# Side-chain swaps in a minibinder against an Acholeplasmataceae phosphoesterase

The target was a phosphoesterase from Acholeplasmataceae, possibly a single domain of the full protein.

Target sequence: MKILITGDIHGKLDLLEQVIEKHPDIDYHLNTGDLSISIKDISQNDIIAVKGNADIYVTLPESRILNIDNEVIYLTHGHIENVKYGLNKLREKAKLQKATICIFGHTHKPLIELYDDILYLNPGSLKEAQHLIHIL

Starting binder sequence: LIDLADELDPIIRNLAGPDGPESVERRIRSRDDVEARVRRRNGGQPRRVRLRRDENGVITRELTLEPRQ

A model of the two together, with the target as the first chain:
Amino acid sequence: MKILITGDIHGKLDLLEQVIEKHPDIDYHLNTGDLSISIKDISQNDIIAVKGNADIYVTLPESRILNIDNEVIYLTHGHIENVKYGLNKLREKAKLQKATICIFGHTHKPLIELYDDILYLNPGSLKEAQHLIHIL
Amino acid sequence: LIDLADELDPIIRNLAGPDGPESVERRIRSRDDVEARVRRRNGGQPRRVRLRRDENGVITRELTLEPRQ
């Protein structure tokens, strides 16, 4: 099981397509929001996304709970949880949802951190980085 | 140029938790390809992280998780 995680694309569809082409063997593509691309482009690229603060004109949920293998994934942009000011609200929500993995964006700062047995992941901005999860 | 070995250090600390790791195994394949395996105290599953930089300087952080049972 391989999961590609991207975020904070800000309308760079050509870059997104290049990144997808580099990962042809993924099972899922999760995105933290601030895509600024059409819902058609999101659908055509099989992206499971949430709504960021910059995604005014698209119909996306604010958060998602995904069950992939034995992982419970809480996916959010992080602007509602005020993640630029600390992770306390994000951690409260992840625990409430019984998540094993919490994926967020907004800060543009890559993060991999295990806290209270929940794995917190931020892919950073697509221009500079992405994450890949390999569940064996 | 970001030093991937230096980028790996905070990730190792973040995966180990407040008590530190029981063990860490590092592999430096090149300056653009580094890996660590981290075992936590009190028995959690090992976590493997691999950082790879492409020709455009973009870094992929790959985290490998073992099955929960």

All structures and binding changes described here were computed predictions, not measurements.

## 1. R61V and L63F

The first design made two swaps in the binder's fourth strand, R61V and L63F. R61 had rested against the target's P110 and H131, and L63 against its L119. Their backbones had hydrogen-bonded along the target's strand, R61 to Q130 and L132, and L63 to L132 and H134.

Predicted affinity was severely compromised, and the starting sequence remained the working design.

Both new side chains reached the target's I112, but the strand had slipped by two residues: V61 now paired with target L132 and H134, and F63 with H134 and L136. Binder N14 also lost its backbone bond to target L114. The slip probably cost more than the new hydrophobic contacts returned, though neither swap could be blamed alone.

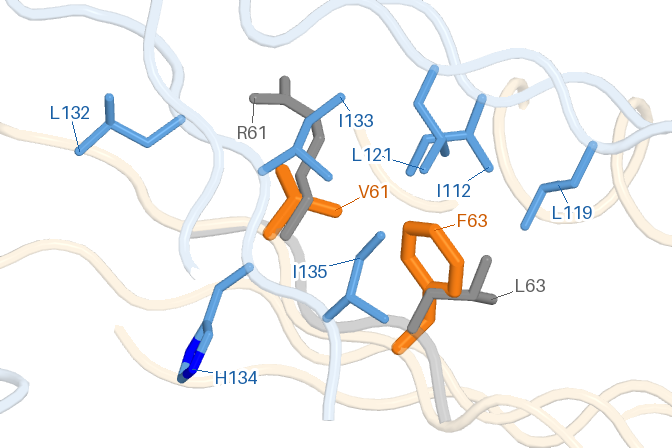
R61V and L63F are shown with the old side chains in gray, the new ones in orange, and target residues including I112, L119, L132 and H134 in blue. Throughout, dashed lines are the polar contacts of just the one model drawn; some don't hold up in repeat predictions, and the text doesn't count them.

## 2. T60R and L65W

This design combined T60R and L65W in the same strand. T60 had hydrogen-bonded to the target's Q130. L65 had lain against target L119 and I133, with backbone bonds to H134 and L136.

In predicted binding, the pair fell far short of the working design.

R60 bonded to target H23 in place of Q130. W65 reached further, touching target I101 and I135 and hydrogen-bonding to E71, but lost the backbone bond to L136. The bulky indole may have pried the end of the strand loose, although the arginine could also have been responsible.

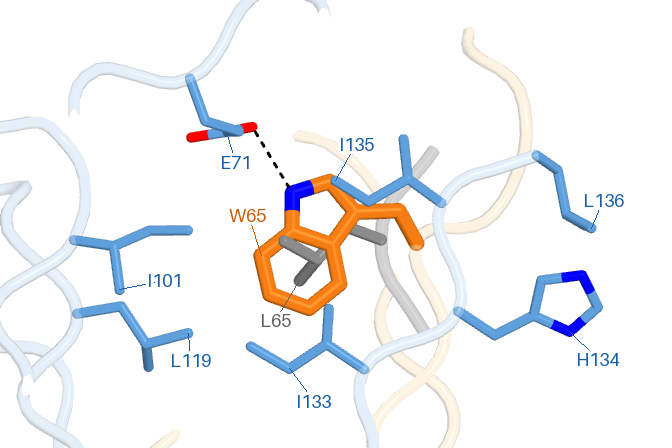
L65W is shown with target residues including E71, I101, L119 and I135.

## 3. N14H

The swap N14H fell in the binder's first helix. N14 had touched the target's E113 and hydrogen-bonded to the backbone of I112, while its own backbone bonded to that of L114.

In the modelled complex, the variant was essentially affinity-neutral, and it was not kept.

H14 stayed against target E113 without the hydrogen bonds. That such a loss mattered so little suggested that these bonds were not the main anchor.

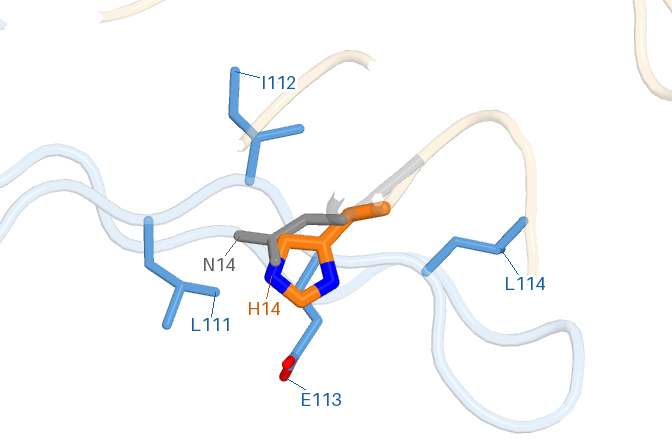
N14H is shown beside target L111, I112, E113 and L114.

## 4. R61K

R61K changed the binder arginine that had lain against the target's P110 and H131.

Introducing it was predicted to lower binding, so the working design stood.

K61 preserved the backbone pairing and the contact with target H131, but touched I112 in place of P110. Since lysine kept the positive charge, shape was the likelier issue: a flat guanidinium group may have covered this surface better than a slender chain ending in an amine.

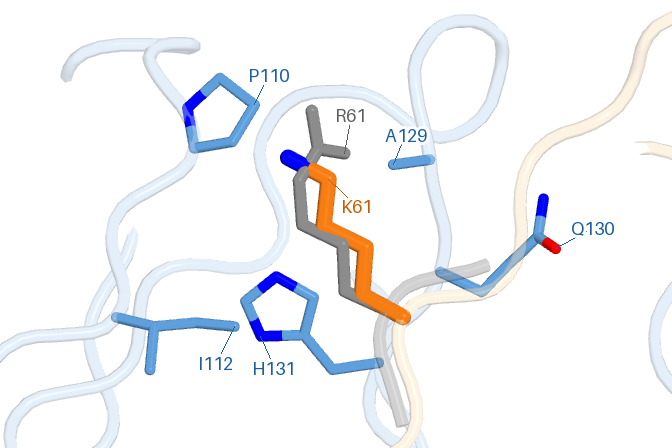
R61K is shown with target P110, I112, A129, Q130 and H131.

## 5. R52W

R52W altered the binder's third strand, where R52 had only grazed the target's L132.

Binding was predicted to be neither stronger nor weaker, and the swap was left behind.

W52 settled against target H23, and binder D54 drew closer to target K22. The extra contact may have been too peripheral to count for much.

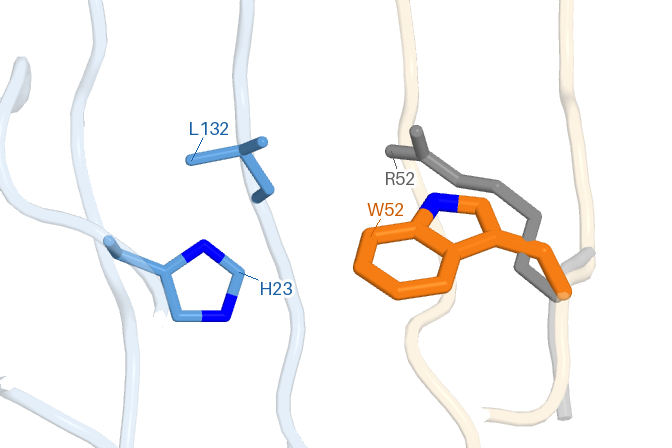
R52W is shown with target H23 and L132.

## 6. L63W

L63W enlarged the binder leucine that had touched the target's L119 from the middle of the paired strand.

Predicted affinity dropped sharply, and the working design was unchanged.

The model could not place this binder reliably, so no new contacts could be read. Tryptophan was plausibly too large to fit there while the backbones stayed paired, a reading consistent with the slipped strand in the design containing F63.

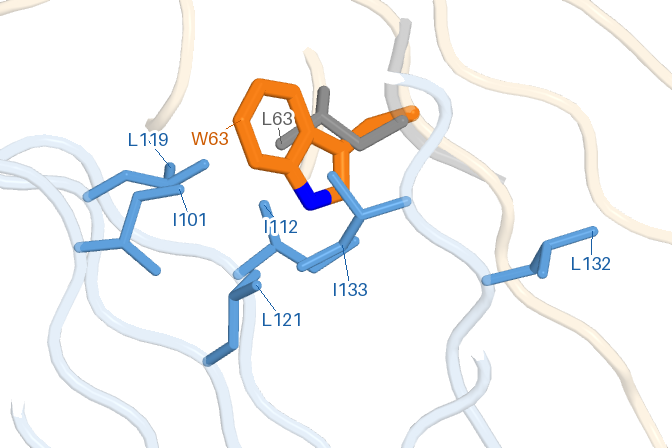
L63W is shown with target residues including I112, L119, L121 and I133.

## 7. R61Y

R61Y put an aromatic ring in place of the binder arginine beside the target's P110 and H131.

It outperformed the working design in predicted binding and took its place.

Y61 retained the contact with target P110 and also touched Q130 and L132. Its backbone bonded to target H131 and I133, a shift of one residue in this model. Aromatic rings often stack well on proline, and tyrosine may have offered a better flat surface than arginine. That also fitted the lysine and valine variants, neither of which touched P110.

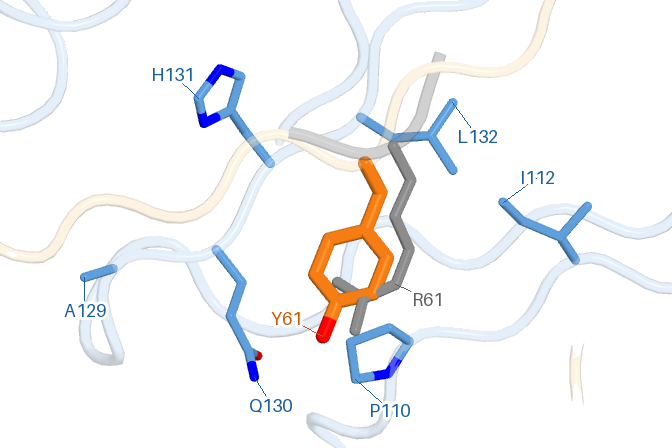
R61Y is shown with target residues including P110, Q130, H131 and L132.

## 8. Y61W and E62M

This design paired Y61W with E62M. In the new working design, Y61 had touched the target's P110, Q130 and L132, and E62 its I133 and I135.

The modelled variant had reduced affinity and was set aside.

The binder docked in a different way. W61 still touched target P110, along with I112, N122 and P123, but its backbone bonded to I5. M62 lay among target residues including I3, H23 and I26. The added hydrophobic bulk may have favored this rearrangement over the earlier pairing, with each swap's share unknown.

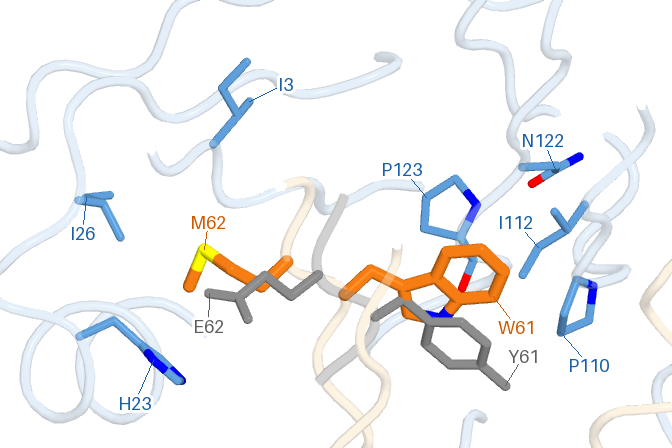
Y61W and E62M are shown with the old binder laid onto the new pose, near target residues including I3, H23, P110 and P123.

## 9. T64V

T64V replaced a hydroxyl with a methyl group in the binder's fourth strand, where T64 had touched the target's I135.

Introducing it was expected to weaken binding, and threonine was retained.

V64 touched target L136 instead. The side chains are nearly the same shape, and no threonine hydrogen bond had been seen, so the contacts did not explain the loss.

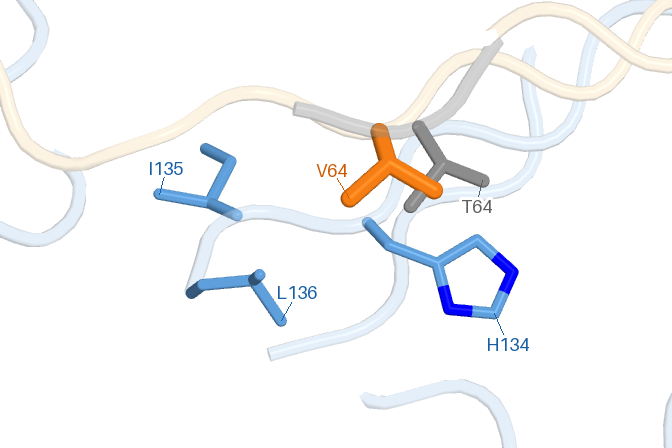
T64V is shown with target H134, I135 and L136.

## 10. N14D

N14D gave a negative charge to the binder helix residue that had rested against the target's E113 and shared a backbone bond with L114.

The predicted effect was weaker binding, and the working design stayed as it was.

D14 kept both contacts, but its carboxylate now sat close to that of target E113. Repulsion was the probable cause, since the largely uncharged histidine had been tolerated. A salt bridge gained between binder R40 and target D117 did not make up the difference.

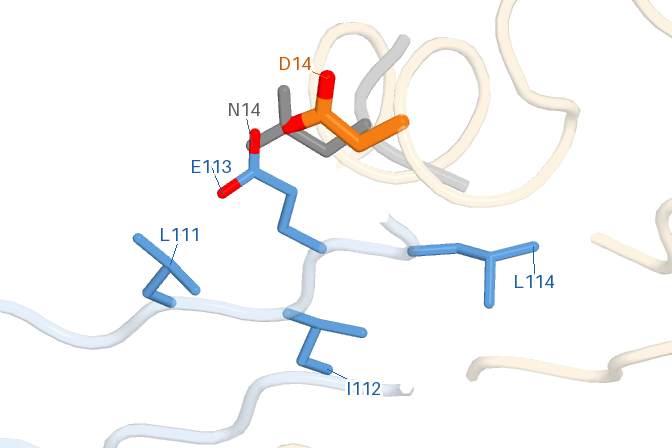
N14D is shown beside target L111, I112, E113 and L114.

## 11. N14I and L63H

This design combined N14I in the helix with L63H in the strand. N14 had contacted the target's E113 and L114. In the working design, L63 had nestled against target I112, L119 and H134, with backbone bonds to I133 and I135.

Predicted affinity was badly compromised, and neither swap was carried forward.

The binder shifted, leaving I14 only brushing target I112 and H63 only brushing I135. A polar imidazole probably suited the hydrophobic site poorly, but the helix swap may have contributed too.

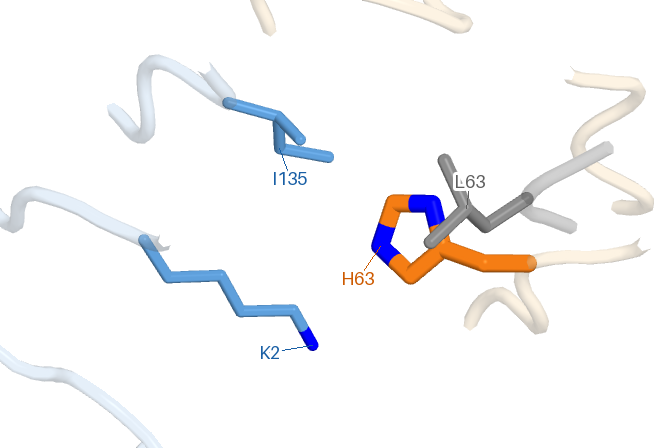
L63H is shown with the old binder laid onto the new pose, alongside target K2 and I135.

## 12. P10Q and R47Y

Here the swaps were P10Q in the binder's first helix and R47Y in its third strand. P10 had made no lasting contact with the target, and R47 had only skimmed the target's L114.

The pair was predicted to bind better than the working design and replaced it.

Q10 likewise stayed clear of the target, while Y47 lightly touched target L114 and L119. Elsewhere, binder E62 and T64 gained contact with target H134, E62 through a hydrogen bond as well. Removing a proline may have steadied the helix, or tyrosine may have suited the nearby leucines, but the two effects could not be separated.

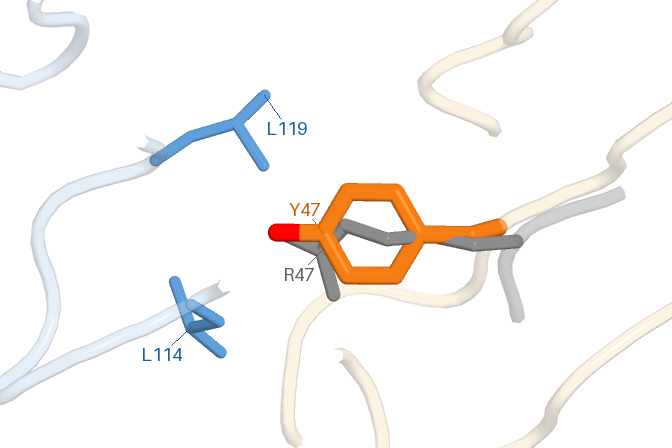
R47Y is shown with target L114 and L119.

## 13. R31P

R31P changed a binder loop residue that had made no persistent contact with the target.

In the modelled complex it was about neutral for affinity, and it was not adopted.

P31 also stayed away from the target. The loop apparently accommodated proline's restricted backbone without disturbing the interface.

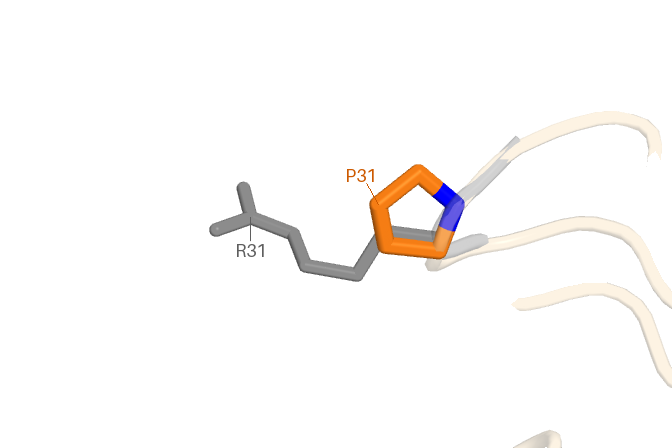
R31P is shown with no target residue close enough to be drawn.

## 14. Y47N and D54L

Both Y47N and D54L fell in the binder's third strand. Y47 had lightly touched the target's L114 and L119, and D54 had formed a salt bridge with its K22.

Introducing them was predicted to lower binding, so both were dropped.

N47 no longer held any contact with the target. L54 still lay against target K22 but could not pair with its charge. Losing the salt bridge was a plausible cause, as was losing the tyrosine.

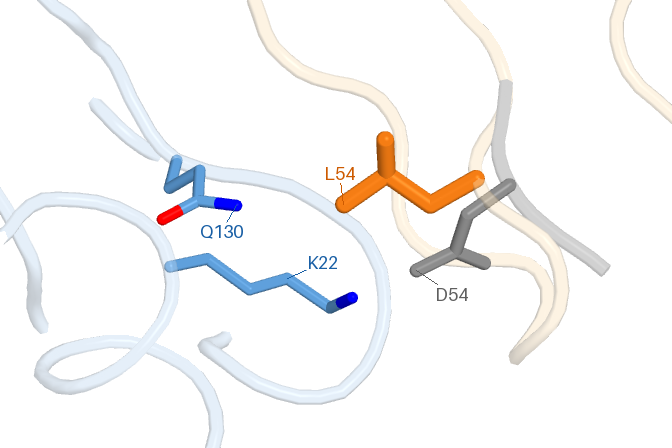
D54L is shown with target K22 and Q130.

## 15. V58M

V58M lengthened a side chain near the start of the binder's fourth strand, where V58 had touched the target's E128.

Binding was expected to stay much the same, and valine remained.

M58 reached the target's L15, V19 and Q130 instead. Any hydrophobic gain may have been offset by restraining a flexible side chain and giving up valine's preference for strands.

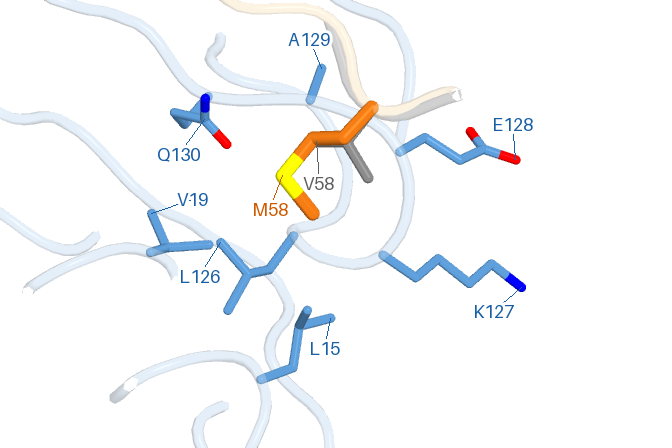
V58M is shown with target residues including L15, V19, E128 and Q130.

## 16. Y47Q and E62S

This design joined Y47Q with E62S. Y47 had brushed the target's L114 and L119, while E62 had lain against its L132 and H134 and hydrogen-bonded to the latter.

Predicted affinity declined, and the working design held.

Q47 only grazed target L119, and S62 only grazed L132. Binder L63 also lost contact with target I112, while binder R40 gained a salt bridge to target D117. Serine was probably too short to reach H134, though removing the tyrosine may also have mattered.

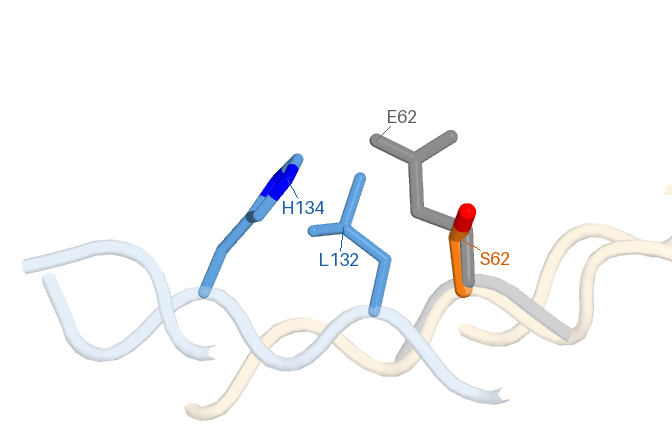
E62S is shown with target L132 and H134.

## The final design and the target's preferences

The best design overall was design 12, which carried P10Q, R47Y and R61Y. It was predicted to bind far better than the start, with a confidently modelled interface.

Final binder sequence: LIDLADELDQIIRNLAGPDGPESVERRIRSRDDVEARVRRRNGGQPYRVRLRRDENGVITYELTLEPRQ

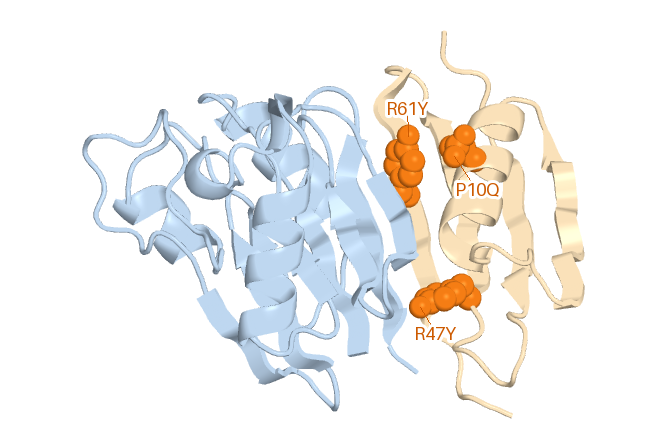
The whole final complex is shown with the target in pale blue, the binder in pale orange and the side chains that differ from the start as orange spheres.

Above all, the predictions favored a binder strand paired with the target's C-terminal strand. In the final model, binder I59, Y61, L63 and L65 made backbone bonds along target E128 to L136. Y61 again paired with target Q130 and L132, so the shift in design 7 was not required. Binder I11 and L15 covered target I112 from the neighboring helix.

At binder position 61, the predictions favored tyrosine, whose ring lay against target P110, I112, A129 and H131. Position 63 did best with a medium-sized aliphatic residue, leucine, against target I112, L119 and I133. Threonine was preferred to valine at 64, and an uncharged polar residue suited 14. Less certain, because they were changed only in pairs, were T60 beside target Q130, E62 beside H134, D54 opposite K22, L65 at the strand's end, and Q10 with Y47.

The predictions argued against lysine at binder position 61, tryptophan at 63 and a negative charge next to target E113. Designs with phenylalanine or histidine at 63, or tryptophan at 61 or 65, also fared poorly, though each carried a second swap. Extra hydrophobic contact at binder positions 52 and 58 brought no predicted gain.